# A minibinder for an Oligoflexus response regulator

The target is a response regulator from Oligoflexus: MKRVLLIDDDPVFTSIATQACRDYGFEIESVPSLTQFKLQSLDGYDAFMVDYDLEDGTGDQVLEFLTENKIDRPVAMISATNHVEDADSTVILHPYTFVSKWQDTESFFQELQKVL

The starting binder: MSLLEEAEKKMLIFKDLLERSGIEVLSVEQEESEKRVLFIIRMEENILDIIGDKKTGKVEVRTRPAN

This is the structural model for those sequences.
């Protein structure tokens, strides 16, 4: 069972993800913001799922914080449907893989199993 | 599959996921305009929109607070 911290302010997505994840070998806890993420004890998590757009920042700032705190764990950057991150991102402070957010549960968690 | 059919399929998937997650779905509405097909899933505190964009042929999902 992998413990994952989800950073996402969408209560509908977080409810679906936290309810469905156990069937796929994940245990998901969520925080709704970059500010709340920075207050977490990060040592207990095996992986992170980060919403690309946060109300109080961006997913890049989560990556920066992980690098600054020397957290060497996999990250899935989640985005809305049909959003494709271009290769024009110039600096990657922490490795990540994009995963489309609004998929059926089996497809979503099967993709996460491959990358986390 | 048409844009309407794709959006409707996604609406049915998410309606089922919401109900299986213990979230009561209060209503589902369908709207169509020249620019888009829209399904609106209403819950007590939140709304999930499924938006088919007729220009791009793509289906998006968005959420917002219920008013």
């Amino acid at each position: 069972m992998k413990r994952v911290l989800l950073i996402d302010d969408d209560p509908v997505f977080t409810s679906i993800a936290t309810q469905a994840c156990r069937d796929y070998g994940f245990e998901i806890e969520s925080v709704p913001s970059l500010t709340q993420f920075k207050l977490q004890s990060l040592d207990g998590y095996d992986a992170f799922m980060v919403d690309y757009d946060l109300e109080d920042g961006t997913g890049d700032q989560v990556l920066e914080f992980l690098t600054e705190n020397k957290i060497d764990r996999p990250v899935a950057m989640i985005s809305a449907t049909n959003h494709v991150e271009d290769a024009d991102s110039t600096v990657i402070l922490h490795p990540y893989t994009f995963v489309s957010k609004w998929q059926d549960t089996e497809s979503f968690f099967q993709e996460l199993q491959k990358v986390l | 599959m048409s844009l309407l059919e794709e959006a409707e399929k996604k609406m049915l998937i998410f309606k089922d996921l919401l109900e299986r997650s213990g979230i009561e779905v209060l209503s589902v509405e369908q709207e169509e305009s020249e620019k888009r097909v829209l399904f609106i899933i209403r819950m007590e505190e939140n709304i999930l929109d499924i938006i088919g964009d007729k220009k791009t042929g793509k289906v998006e999902v968005r959420t917002r607070p219920a008013n």

All structures and binding outcomes here are computed rather than measured, and they may be mistaken.

## Strand 4 and helix 1

Binder Glu60, on strand 4, grazes target Thr81. If the template, meaning the best design so far, acquires E60T, which way would binding move?

Downward, the prediction says, so the starting design remains the template. Thr60 cannot be placed reliably, and the faint original contact does not explain the loss.

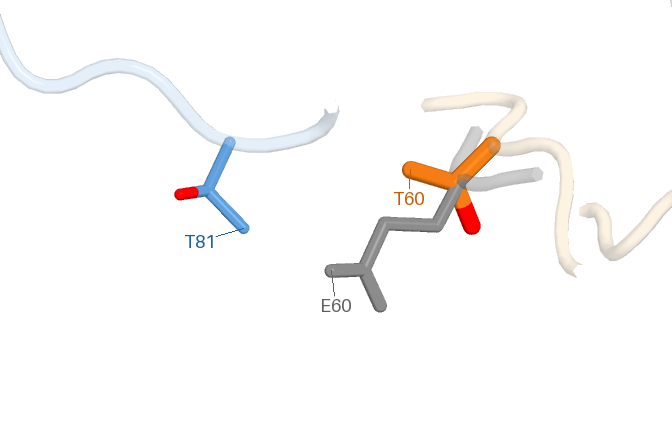
E60T beside target Thr81, with the old side chain in gray, the new one in orange and target residues in blue. Each close-up shows one of several predicted models, with close polar atoms joined by dashes; the text follows the consensus of the predictions, so the two can differ.

Binder Leu18, on helix 1, rests against target Ile16. Does binding survive L18V intact?

Yes, and it is predicted to improve greatly, so this variant becomes the template. Val18 only brushes target Val12 and Ile16, but binder Ser21 gains packing against target Ser15 and Ile16. The smaller hydrophobic side chain may let the two helices settle closer together.

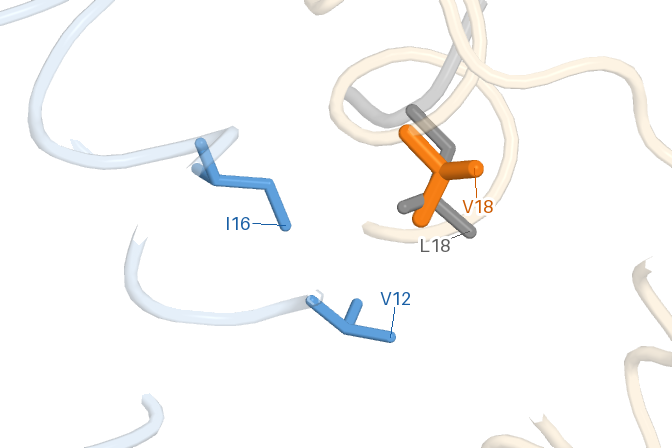
L18V with target Val12 and Ile16.

Binder Val18 now lies lightly against target Val12 and Ile16. What is your best estimate: does V18R strengthen, weaken or preserve binding?

It weakens it greatly, by this estimate, and Val18 stays. No dependable bound arrangement emerges. A long, charged arginine probably fits poorly beside these hydrophobic target residues.

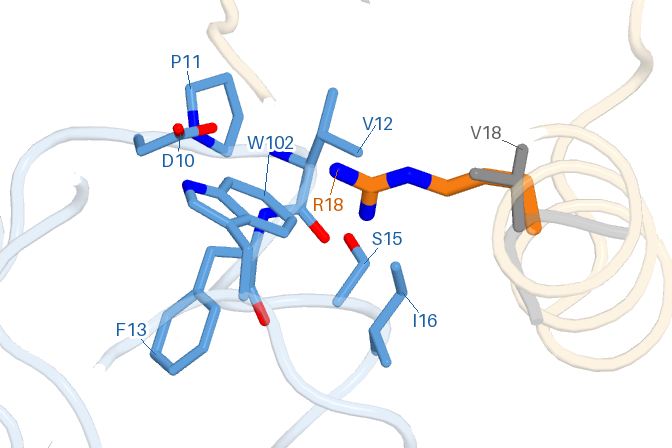
V18R overlaid on the template's pose, near target Asp10, Val12, Ile16 and Trp102.

Binder Arg20, on helix 1, makes only glancing contact with target Gln19. How would you summarise the consequence of R20S for binding?

Predicted binding is much reduced, and the template keeps Arg20. The variant's position on the target is uncertain. So light an original contact does not account for so large a loss.

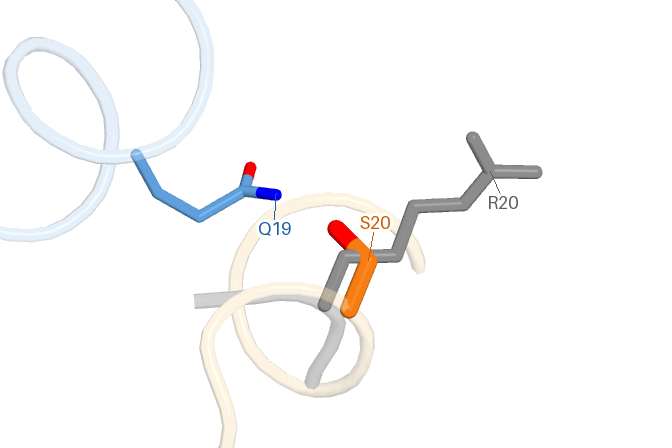
R20S overlaid on the template's pose, beside target Gln19.

Binder Lys10, on helix 1, forms a hydrogen bond to the backbone of target Trp102. Suppose the template acquires K10R: where would binding go?

Sharply downward, in the model, so Lys10 stays. Arg10 merely skims target Trp102, without the hydrogen bond. Both side chains are positive, which suggests that the reach and geometry of lysine's amino group matter more than charge alone.

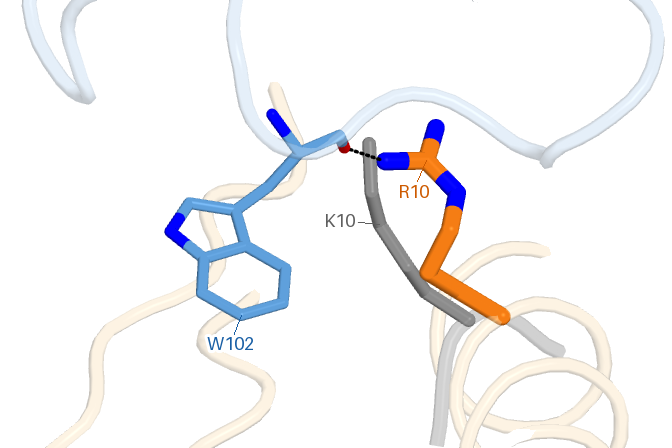
K10R next to target Trp102.

The mutation K10I puts a hydrophobic residue in place of that same lysine, the partner of the target's Trp102 backbone. Does binding come through intact?

No, it is predicted to weaken severely, and the mutation is dropped. The model finds no reliable placement. Isoleucine's side chain cannot donate a hydrogen bond, which again points to the value of that backbone link.

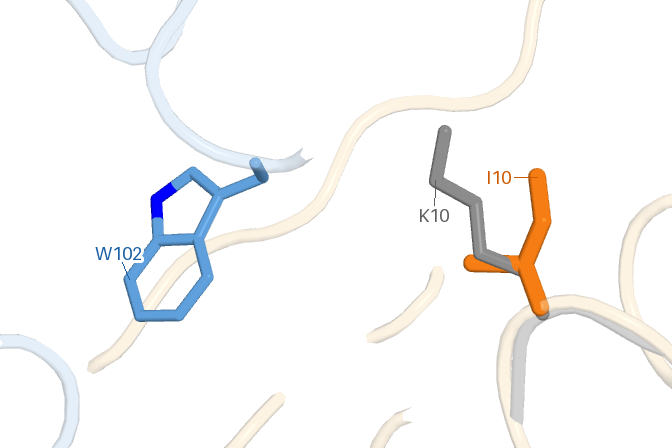
K10I overlaid on the template's pose, beside target Trp102.

## Helix 1 and the loop that follows it

Binder Ile23, in the loop after helix 1, just reaches target Ser15. Would you expect I23M to strengthen, weaken or preserve binding?

It strengthens it, by this estimate, and joins Val18 in the template. Met23 packs against target Val12, while binder Met43 gives up that contact. Binder Phe14 and Val18 also gain packing against target Ile16. The flexible, unbranched methionine probably reaches a hydrophobic surface that isoleucine cannot.

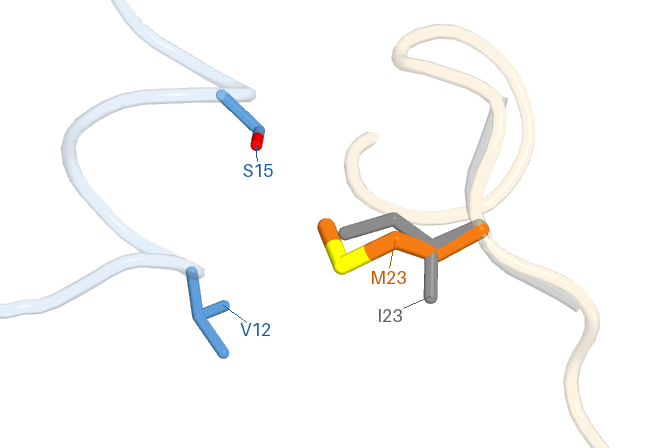
I23M with target Val12 and Ser15.

Binder Phe14, on helix 1, nestles against target Ile16, Trp102 and Gln103. In brief, what does F14E do to binding?

It greatly reduces predicted binding, and Phe14 is retained. The variant has no trustworthy docked position. Glutamate likely removes the ring's broad packing surface while bringing a charge into a largely nonpolar site.

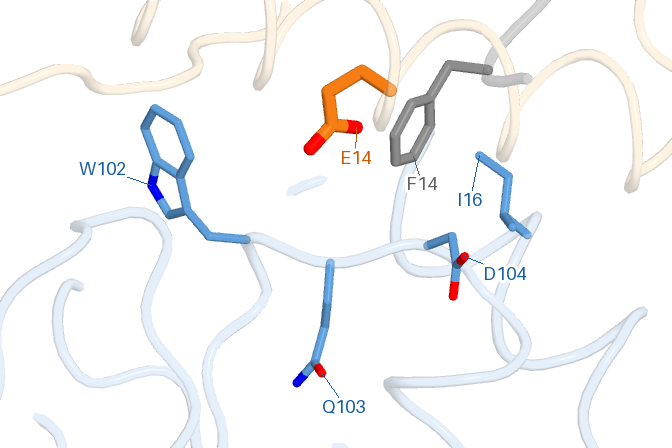
F14E among target Ile16, Trp102, Gln103 and Asp104.

Binder Leu17, on helix 1, touches both Ile16 and Thr105 of the target. If the template takes on L17T, in which direction would binding shift?

Downward, as modelled, so Leu17 remains. Thr17 keeps target Ile16 but loses Thr105. Binder Lys10 also loses its hydrogen bond, and binder Phe14 and Val18 their packing against target Ile16. Threonine seems too short and polar to bridge the site.

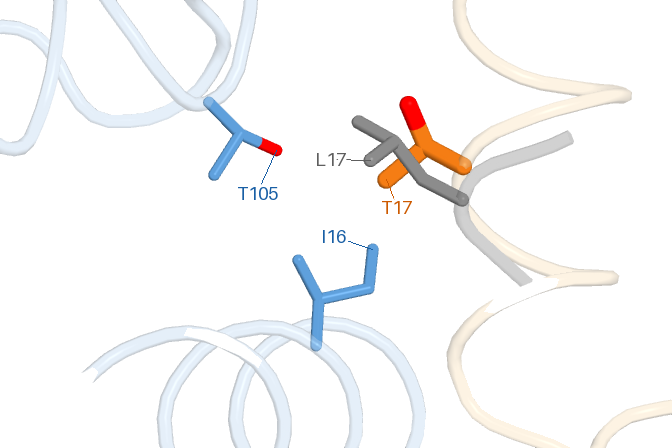
L17T with target Ile16 and Thr105.

F14L swaps the binder ring that meets target Ile16, Trp102 and Gln103 for a smaller hydrophobic group. Does binding survive intact?

No, the computed loss is large, and the template is unchanged. Leu14 packs only against target Trp102. Binder Leu17 and Leu48 gain contacts, but binder Val18 loses target Ile16, and binder Ser21 loses target Ser15 and Gln19. Hydrophobicity alone appears insufficient without the ring's span.

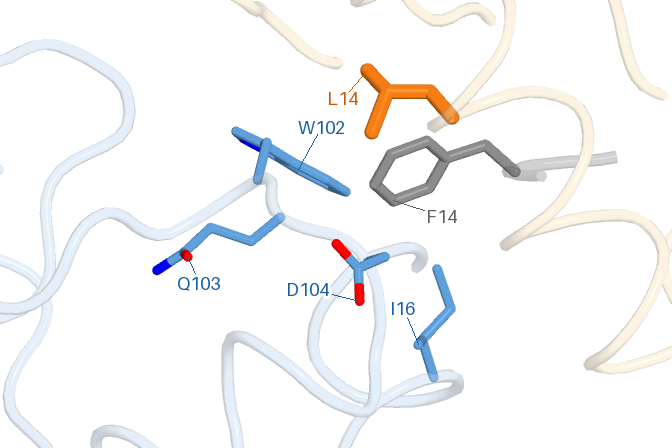
F14L among target Ile16, Trp102, Gln103 and Asp104.

Binder Ser21, late in helix 1, sits against target Ser15, Ile16 and Gln19. By your estimate, does S21G strengthen, weaken or preserve binding?

It weakens it greatly, according to the prediction, and is set aside. Gly21 makes only faint contact with target Ser15 and Gln19. Removing the side chain probably costs packing, and glycine may also loosen the helix.

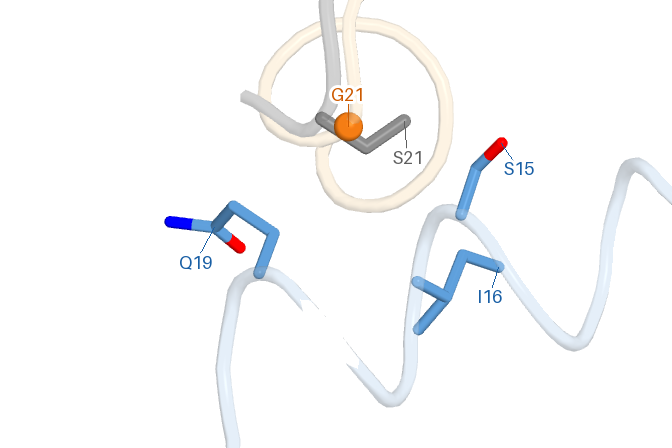
S21G facing target Ser15, Ile16 and Gln19.

## Strands 3 and 4 and the middle of helix 1

Binder Leu48, on strand 3, lightly touches target Val12 and Trp102. How would you sum up the effect of L48I?

Predicted binding is far lower, so Leu48 stays. Ile48 packs against target Val12, but the binder loses the Lys10 hydrogen bond, Phe14's contact with target Gln103 and Ser21's with target Ile16. Branching nearer the backbone may nudge the binder out of alignment.

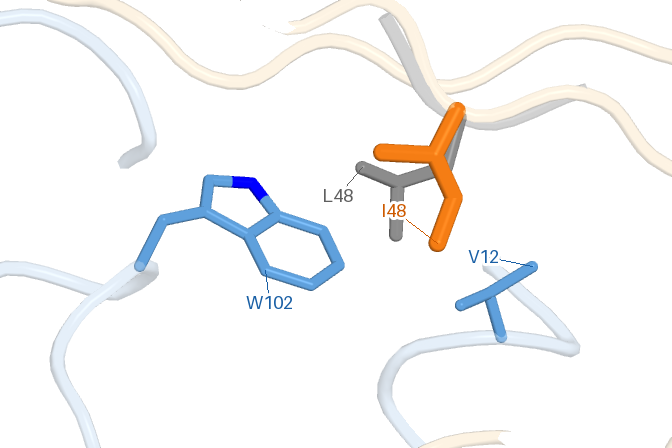
L48I with target Val12 and Trp102.

Binder Val61, on strand 4, leans on target Trp102. Were the template to acquire V61M, which way would binding move?

Steeply downward, by the computation, and Val61 is kept. Met61 still meets target Trp102, and binder Met23 and Met43 gain contacts. However, binder Lys10 loses its hydrogen bond, and binder Phe14 and Val18 stop packing against target Ile16. The longer side chain may lever helix 1 out of position.

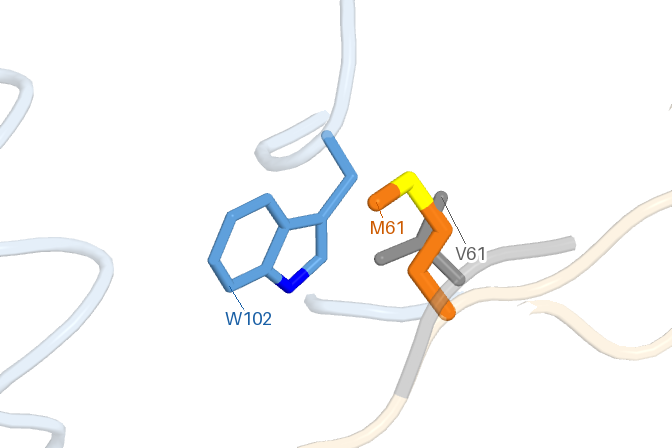
V61M beside target Trp102.

L17F places an aromatic ring where binder Leu17 bridges target Ile16 and Thr105. Does binding hold up?

No, it is predicted to fall sharply, and the template keeps leucine. No convincing bound position is found. The rigid ring may be too bulky here, though there are no reliable contacts to confirm this.

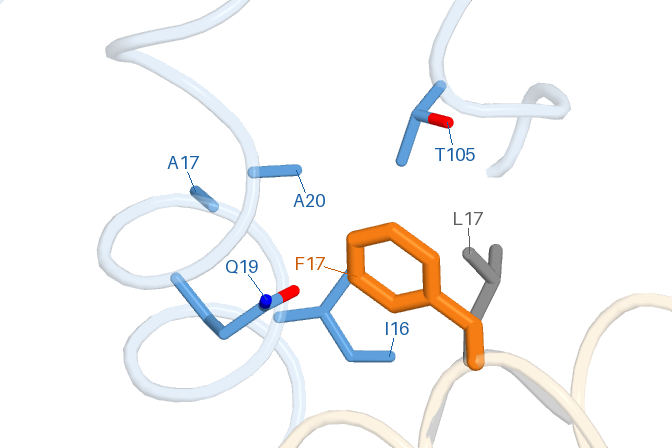
L17F overlaid on the template's pose, near target Ile16, Gln19, Ala20 and Thr105.

Binder Thr63, on strand 4, hydrogen-bonds to target Asp10 and packs against target Asp10, Val12 and Trp102. Would you estimate that T63E strengthens, weakens or preserves binding?

It weakens it greatly, by this estimate, so Thr63 remains. Glu63 keeps the packing and forms hydrogen bonds to the backbone of target Val12 and Phe13, while binder Met43 and Leu48 gain contacts and binder Val18 loses target Ile16. The glutamate also puts its negative charge close to target Asp10, and that repulsion probably outweighs the gains.

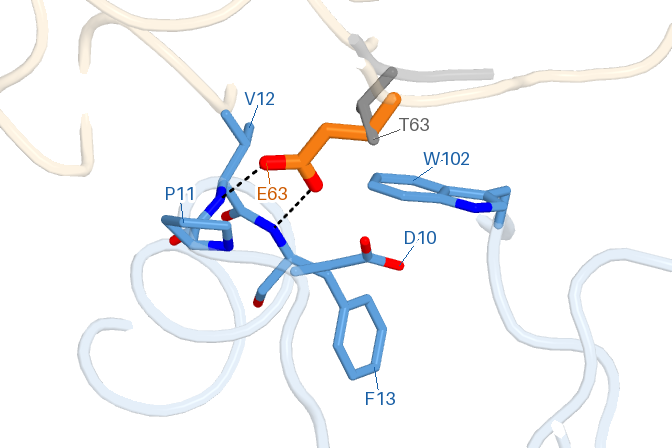
T63E with target Asp10, Val12, Phe13 and Trp102.

## Helix 1 around the target's Ile16

F14W enlarges the binder ring that lies against target Ile16, Trp102 and Gln103. What, in short, is the consequence for binding?

Modelled binding is greatly reduced, and the mutation is not kept. Trp14 meets the same target residues, but the binder loses the Lys10 hydrogen bond, Ile13's packing against target Asp104 and Val18's against target Ile16. The larger ring may prop its neighbours away from the surface.

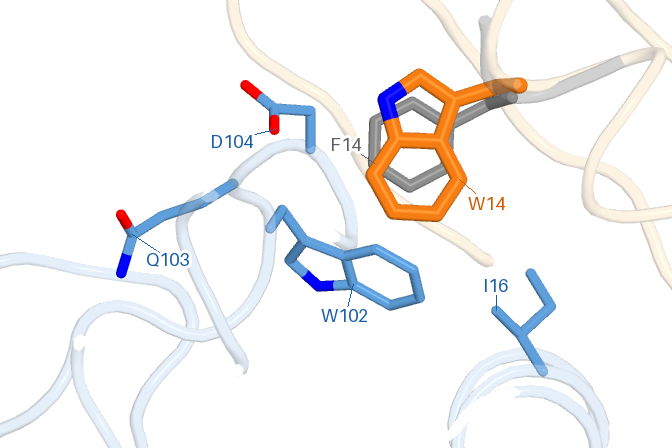
F14W among target Ile16, Trp102, Gln103 and Asp104.

If the template instead acquires F14Y, adding a hydroxyl to the ring that touches target Ile16, Trp102 and Gln103, where would binding head?

Far downward, in the prediction, so Phe14 stays. Tyr14 cannot be positioned with confidence. The hydroxyl may find neither room nor a hydrogen-bond partner in a snug site.

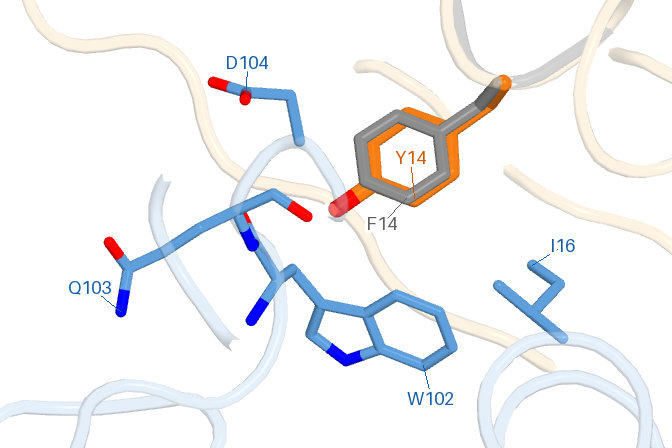
F14Y overlaid on the template's pose, among target Ile16, Trp102, Gln103 and Asp104.

S21V introduces a branched hydrophobic group where binder Ser21 meets target Ser15, Ile16 and Gln19. Does binding survive intact?

No, it is computed to weaken greatly, and the variant is discarded. Val21 keeps those contacts, but binder Phe14 and Val18 lose their packing against target Ile16. The added bulk plausibly holds the helices apart.

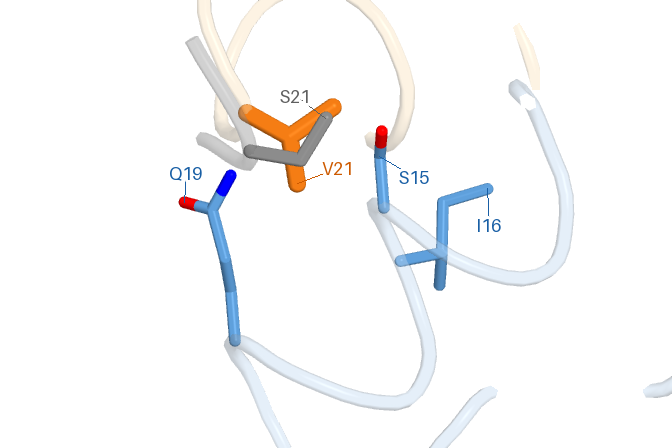
S21V facing target Ser15, Ile16 and Gln19.

S21A removes the hydroxyl from the same binder serine, which rests on target Ser15, Ile16 and Gln19. What is your estimate: stronger, weaker or preserved binding?

Stronger, by this prediction, and the variant becomes the template. Ala21 packs against target Ser15 and Ile16, though no longer against Gln19. A methyl group seems to fill the tight space without crowding it, and alanine's preference for helices may help.

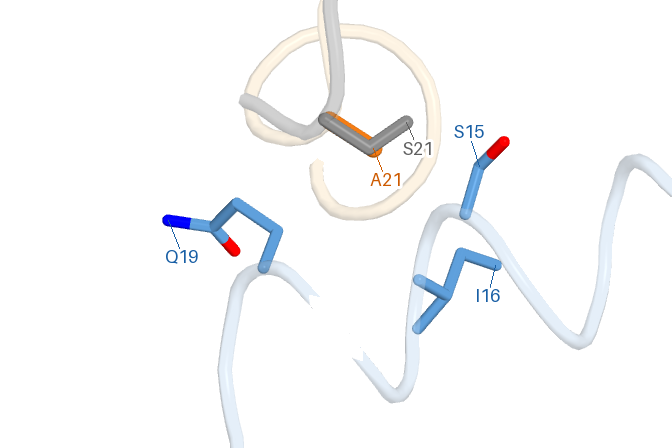
S21A facing target Ser15, Ile16 and Gln19.

## The whole interface

The best design carries L18V, I23M and S21A. It is predicted to bind far better than the starting binder, and its interface is modelled with confidence.

Its sequence: MSLLEEAEKKMLIFKDLVERAGMEVLSVEQEESEKRVLFIIRMEENILDIIGDKKTGKVEVRTRPAN

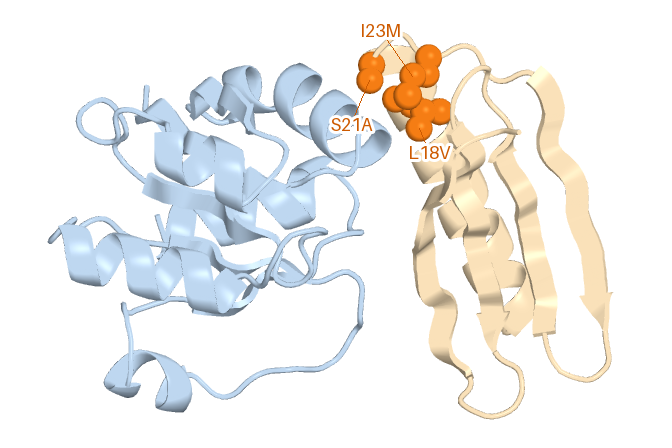
The final complex, with the target in pale blue, the binder in pale orange and the side chains changed by L18V, S21A and I23M as orange spheres.

The predictions favor a closely fitted hydrophobic surface over target Val12, Ile16 and Trp102, much of it supplied by binder helix 1. On that helix they favor phenylalanine at 14 to span target Ile16 and Trp102, leucine at 17 to reach target Thr105, and compact valine at 18 and alanine at 21 where the helices meet. Binder Ile13 rests against target Asp104, though no alternative is tried. Beyond the helix, the predictions favor a flexible methionine at 23 against target Val12 and a small valine at 61 against target Trp102.

They also favor keeping the hydrogen bonds from binder Lys10 to the target's Trp102 backbone and from the neutral binder Thr63 to target Asp10. Binder Arg20, Leu48 and Glu60 fare better than their tested replacements despite touching the target only lightly.

The changes to avoid, by these predictions, are charged side chains at binder positions 14 and 18, a negative charge beside target Asp10, extra bulk at binder positions 14, 17, 21 and 61, and side chains too small to maintain packing at 14, 17 and 21.